The target is large ribosomal subunit protein uL24.

Target sequence: MKLKKGDTVIVIAGKDKGKTGEITQVSPKSNKVKVAGVNTAKRHTAARGQTANTGGIIDKDMPVDASNVMLVHKGKPTRVGYKIKADGTKVRVAKSTGDEI

Starting nanobody, numbered sequentially along the chain: QVQLQESGGGLVQAGGSLRLSCAASGRTSGIALTGWYRQAPGKEREFVATISSNDVTFYADSVKGRFTISRDNAKNTVYLQMNSLKPEDTAVYYCAALELLGRYYYSDGGLYYYYWGQGTQVTVSS

All structures and binding outcomes here are computed predictions, with no affinity measurements behind them.

Round 1 makes the swap F58Q in the binder's CDR2, where F58 lies against target T8, T20 and V72. The variant ranks higher and becomes the parent, the design on which further swaps are made. Q58 keeps only the T8 contact. A polar side chain may suit this spot better than a ring, though the contacts alone do not explain the gain.

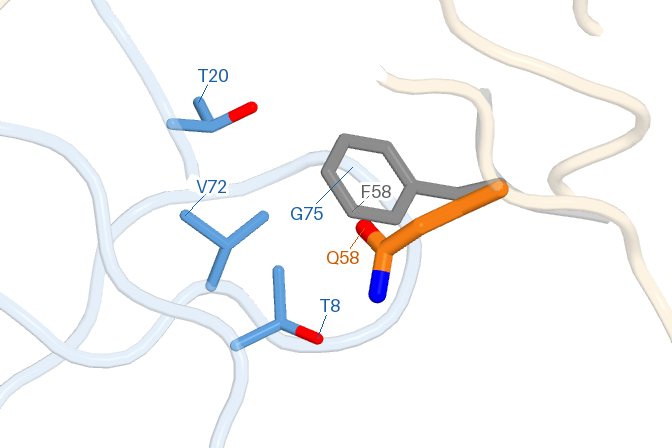
F58Q with target T8, T20, V72 and G75, showing the old side chain in gray, the new in orange and target residues in blue. Here and below, any dashes link polar atoms that lie close in one sampled model; a bond that most other predictions lack is treated as absent in the text.

Round 2 tries S53R/Y106D. S53 in CDR2 hydrogen-bonds to the backbone of target G18, while Y106 in CDR3 has no stable partner. The pair is predicted to be neutral, and the parent stays. R53 bonds to the backbone of target K17 instead, plausibly an even trade, and D106 remains unengaged.

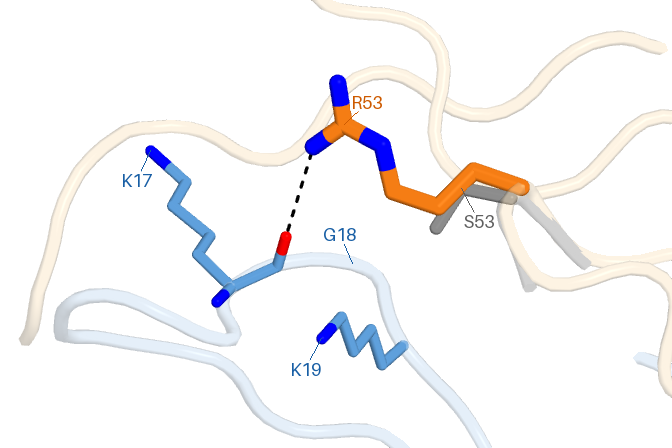
S53R beside target K17, G18 and K19.

Round 3, A32L, enlarges a CDR1 residue that rests on target G18. The swap is predicted to diminish binding. L32 adds target I10 and K17, but binder S52 stops packing against target T20. Extra bulk here may shift CDR2 out of place.

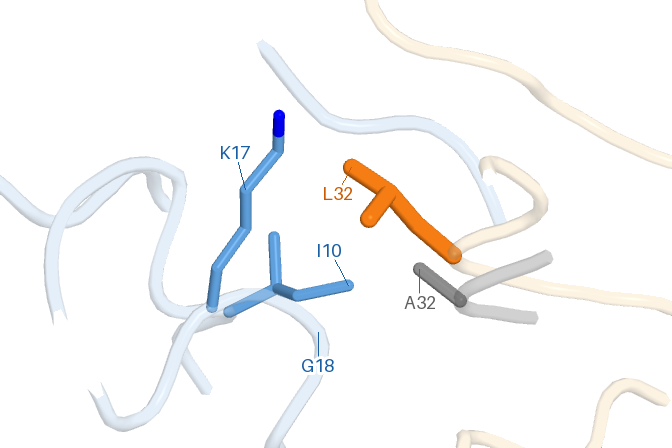
A32L with target I10, K17 and G18.

Round 4 tests S52D/Y114F. S52 touches and hydrogen-bonds to target T20; Y114 in CDR3 lies along target K76 and bonds to the G75 backbone. The variant ranks lower. D52 still bonds to T20, but binder S53 and N54 lose their hydrogen bonds and V56 leaves T20. F114 keeps only K76. A carboxylate may disturb CDR2, though the swaps are not separated.

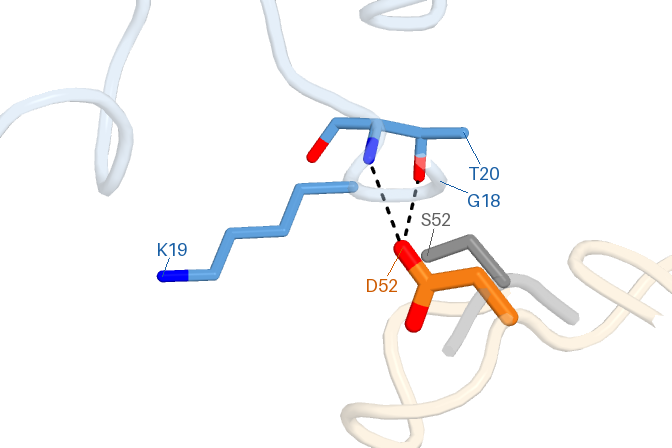
S52D near target G18, K19 and T20.

Round 5 brings L33P/Y112S. L33 in CDR1 contacts target I10, and Y112 in CDR3 contacts target P77. This design is predicted to bind far more weakly. No reliable pose emerges, so new contacts cannot be read. Proline may distort CDR1 while serine removes a broad packing surface.

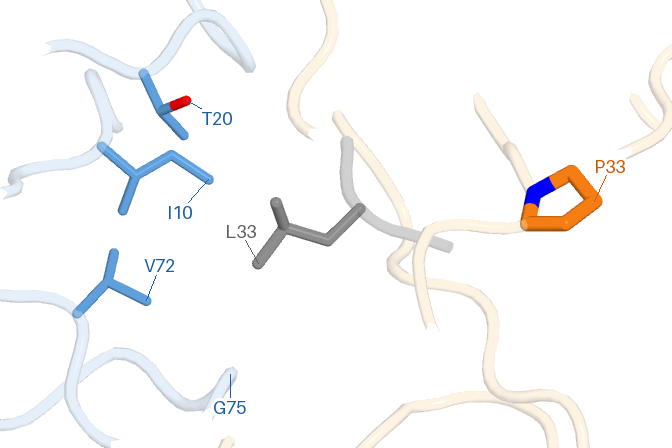
L33P, overlaid on the parent's pose, with target I10, T20, V72 and G75.

Round 6 puts L100W/L101W into CDR3. L100 sits against target I12 and K17, and L101 only grazes K17. The pair is predicted to be deleterious. W100 adds target I10 and W101 settles on K17, but binder A32 loses target G18. The large rings may displace CDR1; more contact need not mean a better fit.

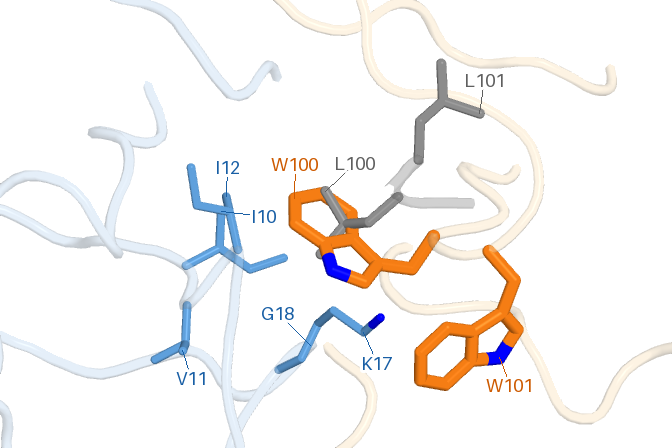
L100W/L101W with target I10, V11, I12, K17 and G18.

Round 7, S53Y/Y106L, again replaces the serine bonded to target G18 and the unengaged tyrosine. The ranking hardly moves. Y53 lies over target G18 and K19, and L106 brushes target I12 and R79. New packing may roughly repay the lost hydrogen bond.

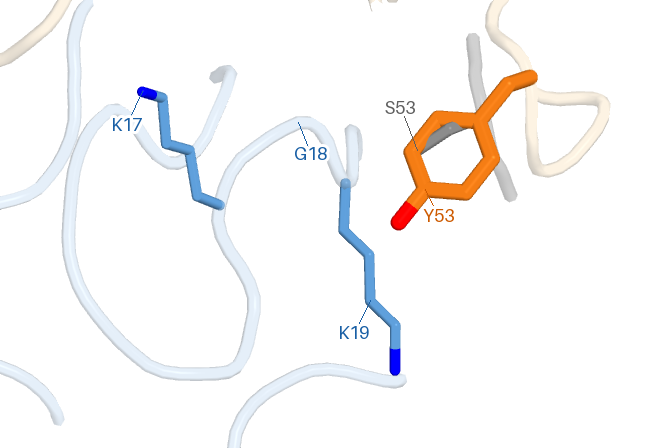
S53Y beside target K17, G18 and K19.

Round 8 combines S53I/G109E, changing that same serine and a CDR3 glycine that skims target R79. The pair is predicted to boost binding and joins F58Q in the parent. I53 covers target G18 and K19, while E109 holds no steady contact. Compact hydrophobic packing may help, as may negative charge near a basic target, but neither swap is tested alone.

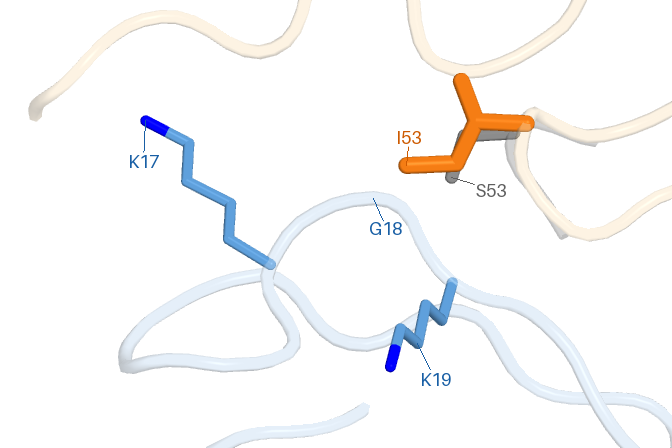
S53I beside target K17, G18 and K19.

Round 9, Y104D/Y106E, replaces two CDR3 tyrosines that just reach target R79. Predicted binding is essentially unchanged. Neither acid engages the target, which suggests that these positions are peripheral and that added negative charge is not enough by itself.

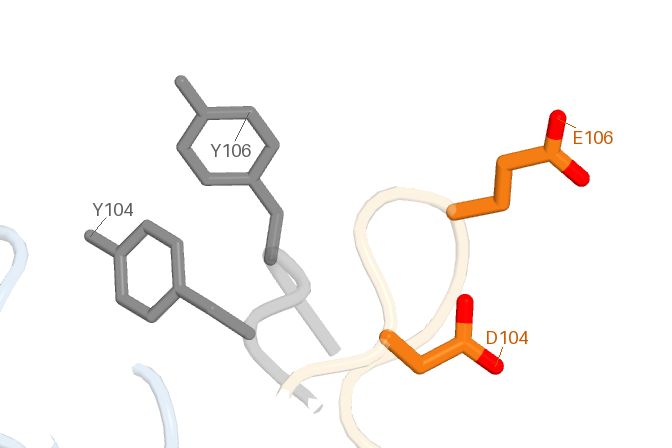
Y104D/Y106E, with the parent overlaid on the new pose and no target residue close enough to draw.

Round 10 makes S52E/L98S, altering the serine bonded to target T20 and a CDR3 leucine resting on target P77. The variant ranks far lower and cannot be placed on the target with confidence. Glutamate may crowd the T20 site, serine may forfeit hydrophobic contact with the proline, or both.

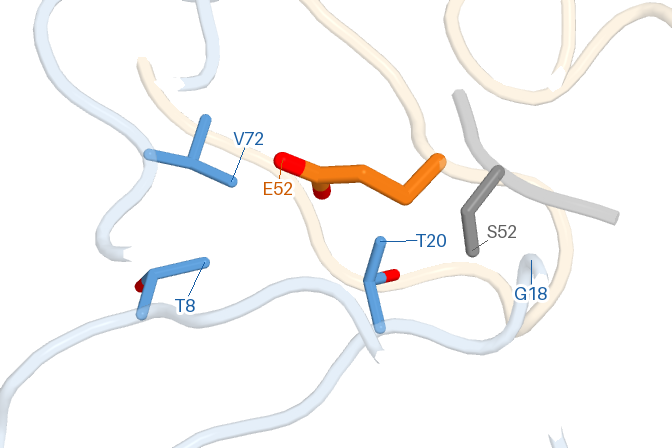
S52E with target T8, G18, T20 and V72.

Round 11 tries I53Q/N54W. I53 covers target G18 and K19; N54 touches K19 and hydrogen-bonds to the backbone of target T20. Weaker binding is predicted. Q53 disengages, and W54 takes over G18 and K19 without the T20 bond. Those losses probably outweigh new contacts from binder T50 and Q58.

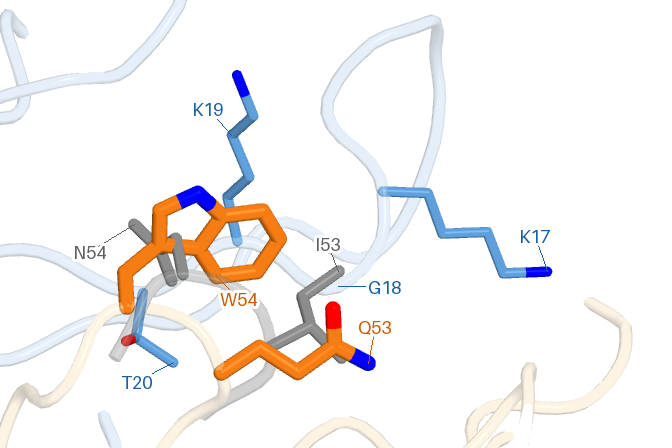
I53Q/N54W with target K17, G18, K19 and T20.

Round 12 is S52G/L100Q. S52 bonds to target T20, and in this parent L100 meets target I10, I12 and K17. The swaps are predicted to diminish binding. G52 scarcely reaches T20. Q100 keeps K17 and bonds to the backbones of target V11 and G18, but leaves both isoleucines, and binder A32, L111 and Y114 also lose contacts. The new hydrogen bonds apparently cannot cover the combined losses.

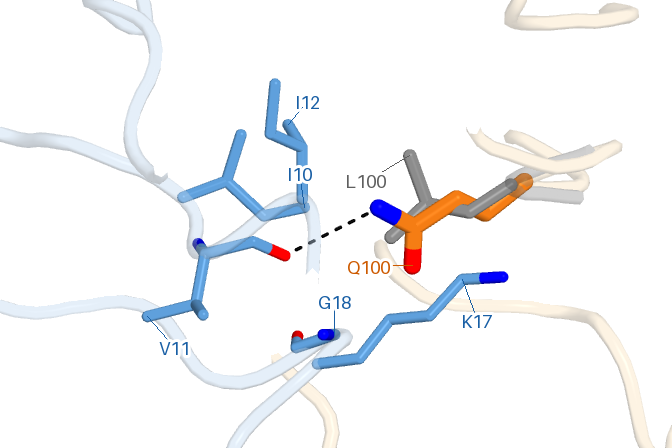
L100Q with target I10, V11, I12, K17 and G18.

Round 13 tests Y106F/Y112I. Y106 grazes target R79, while Y112 lies on target P77 and bonds to its backbone. The variant ranks about level with the parent, which is retained. Neither new residue holds a contact, and binder Y114 loses its bond to target G75. Gains elsewhere, including binder L33 reaching P77, may compensate.

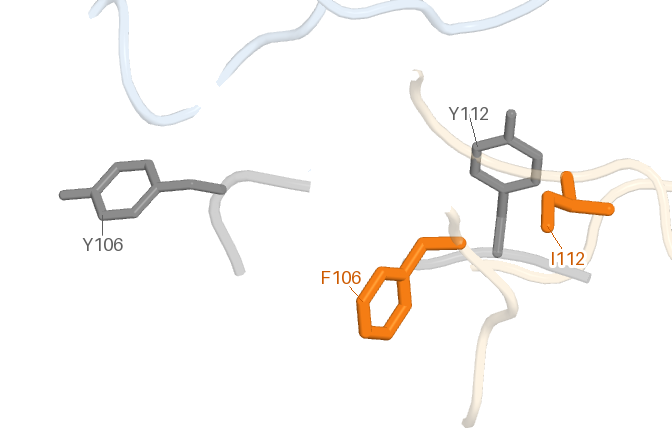
Y106F/Y112I, with the parent overlaid on the new pose and no target residue within drawing range.

Round 14, L101Y/Y106H, changes residues that lightly touch target K17 and R79, respectively. The predicted effect is neutral, and neither swap is kept. Y101 gains a backbone hydrogen bond to K17, and H106 has no lasting partner. Both side chains seem marginal to the interface.

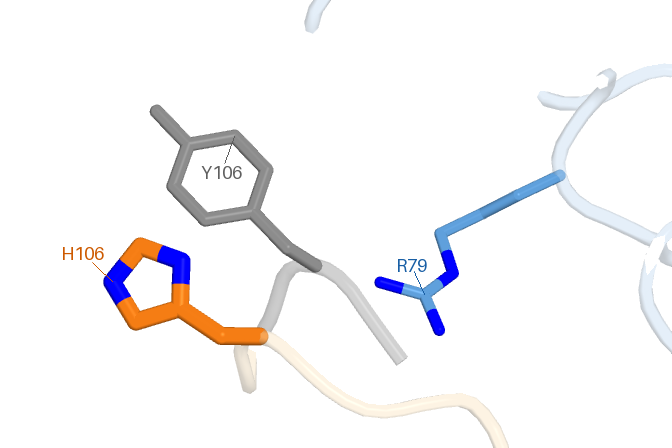
Y106H with target R79.

Round 15 introduces N54D/L98I, where N54 engages target K19 and T20 and L98 rests on target P77. This variant ranks lower. D54 preserves the asparagine's contacts, but I98 only skims target G75 and P77. Amid other shifts, binder S52 loses its T20 bond and I53 leaves K19. The charge may unsettle CDR2, or isoleucine's branching may fit P77 poorly.

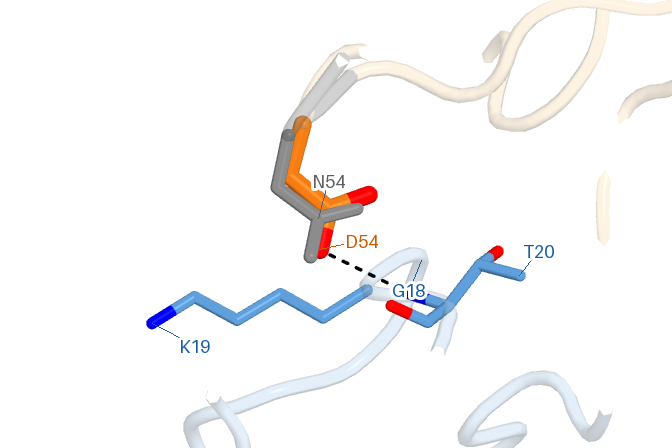
N54D near target G18, K19 and T20.

Round 16 makes Y106D/Y114L. Y106 brushes target R79; Y114 lies along target K76 and bonds to the G75 backbone. The design is predicted to bind more tightly and becomes the parent. L114 keeps K76 without the hydrogen bond, D106 is unengaged, and binder Y37 and T50 gain K76 and G75, respectively. The smaller leucine may let this target loop sit closer. Y106D was part of a neutral pair earlier, which hints at Y114L without isolating it.

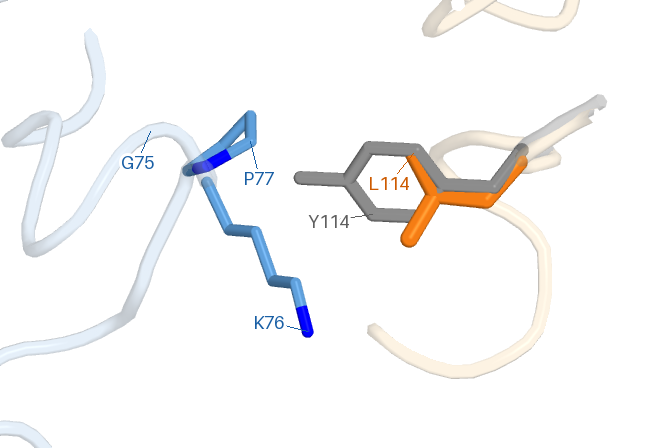
Y114L with target G75, K76 and P77.

Round 17 tries S52T/L114I, at residues contacting target T20 and K76, respectively. The pair is predicted to be deleterious. Both new residues keep the old contacts, and binder Q58 and R103 add target V72 and I12, so the contacts do not explain the drop. Each swap adds a branch next to the backbone, which may strain the fit.

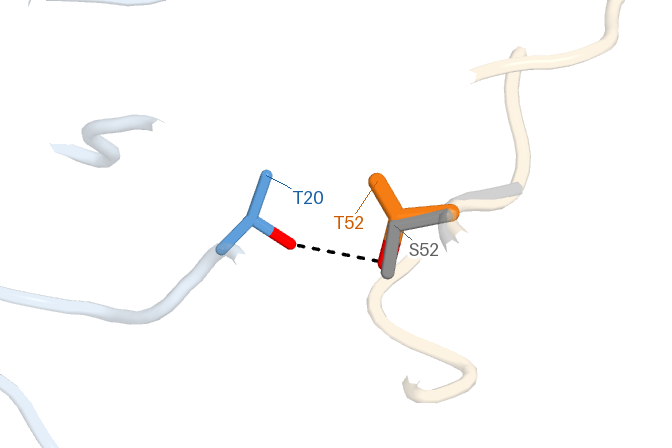
S52T with target T20.

The best design comes from round 16 and carries S53I/F58Q/Y106D/G109E/Y114L. It ranks far higher than the start, and its interface is predicted with confidence.

Final sequence: QVQLQESGGGLVQAGGSLRLSCAASGRTSGIALTGWYRQAPGKEREFVATISINDVTQYADSVKGRFTISRDNAKNTVYLQMNSLKPEDTAVYYCAALELLGRYYDSDEGLYYLYWGQGTQVTVSS

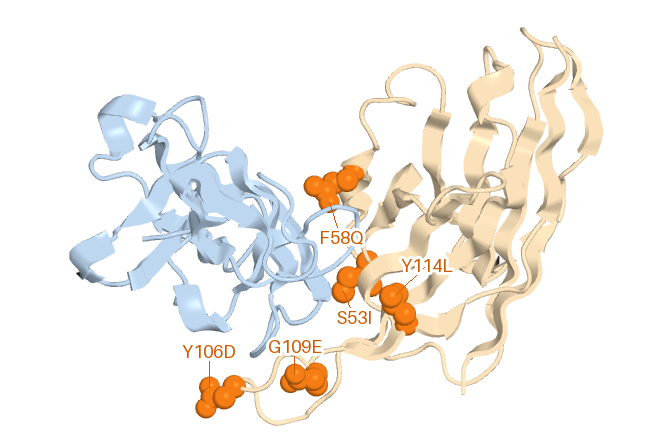
The final complex, with the target in pale blue, the binder in pale orange and side chains that differ from the start as orange spheres.

The predictions favor a binder that holds two parts of this target. Along target G18 to T20, they favor a small A32, hydrophobic I53, and neutral hydrogen-bonding S52 and N54, with glutamine preferred to phenylalanine at binder position 58 beside target T8. Nearby, binder L33, L100 and L111 cover the hydrophobic patch of target I10, I12 and M70. On the target loop from K74 to R79, binder Y37, F47, T50, L98 and L114 supply packing, and D108 forms a salt bridge with target R79, although several of these positions were never varied.

Binder positions 104 and 106 appear tolerant, and 112 accepts isoleucine. Every variant that replaces S52 ranks lower, though always alongside a second swap. The predictions also discourage bulk at binder position 32 and, on the evidence of paired swaps, proline at 33 or replacing N54, L98 or L100. Overall, they favor side chains sized to their sites over those that simply add contacts.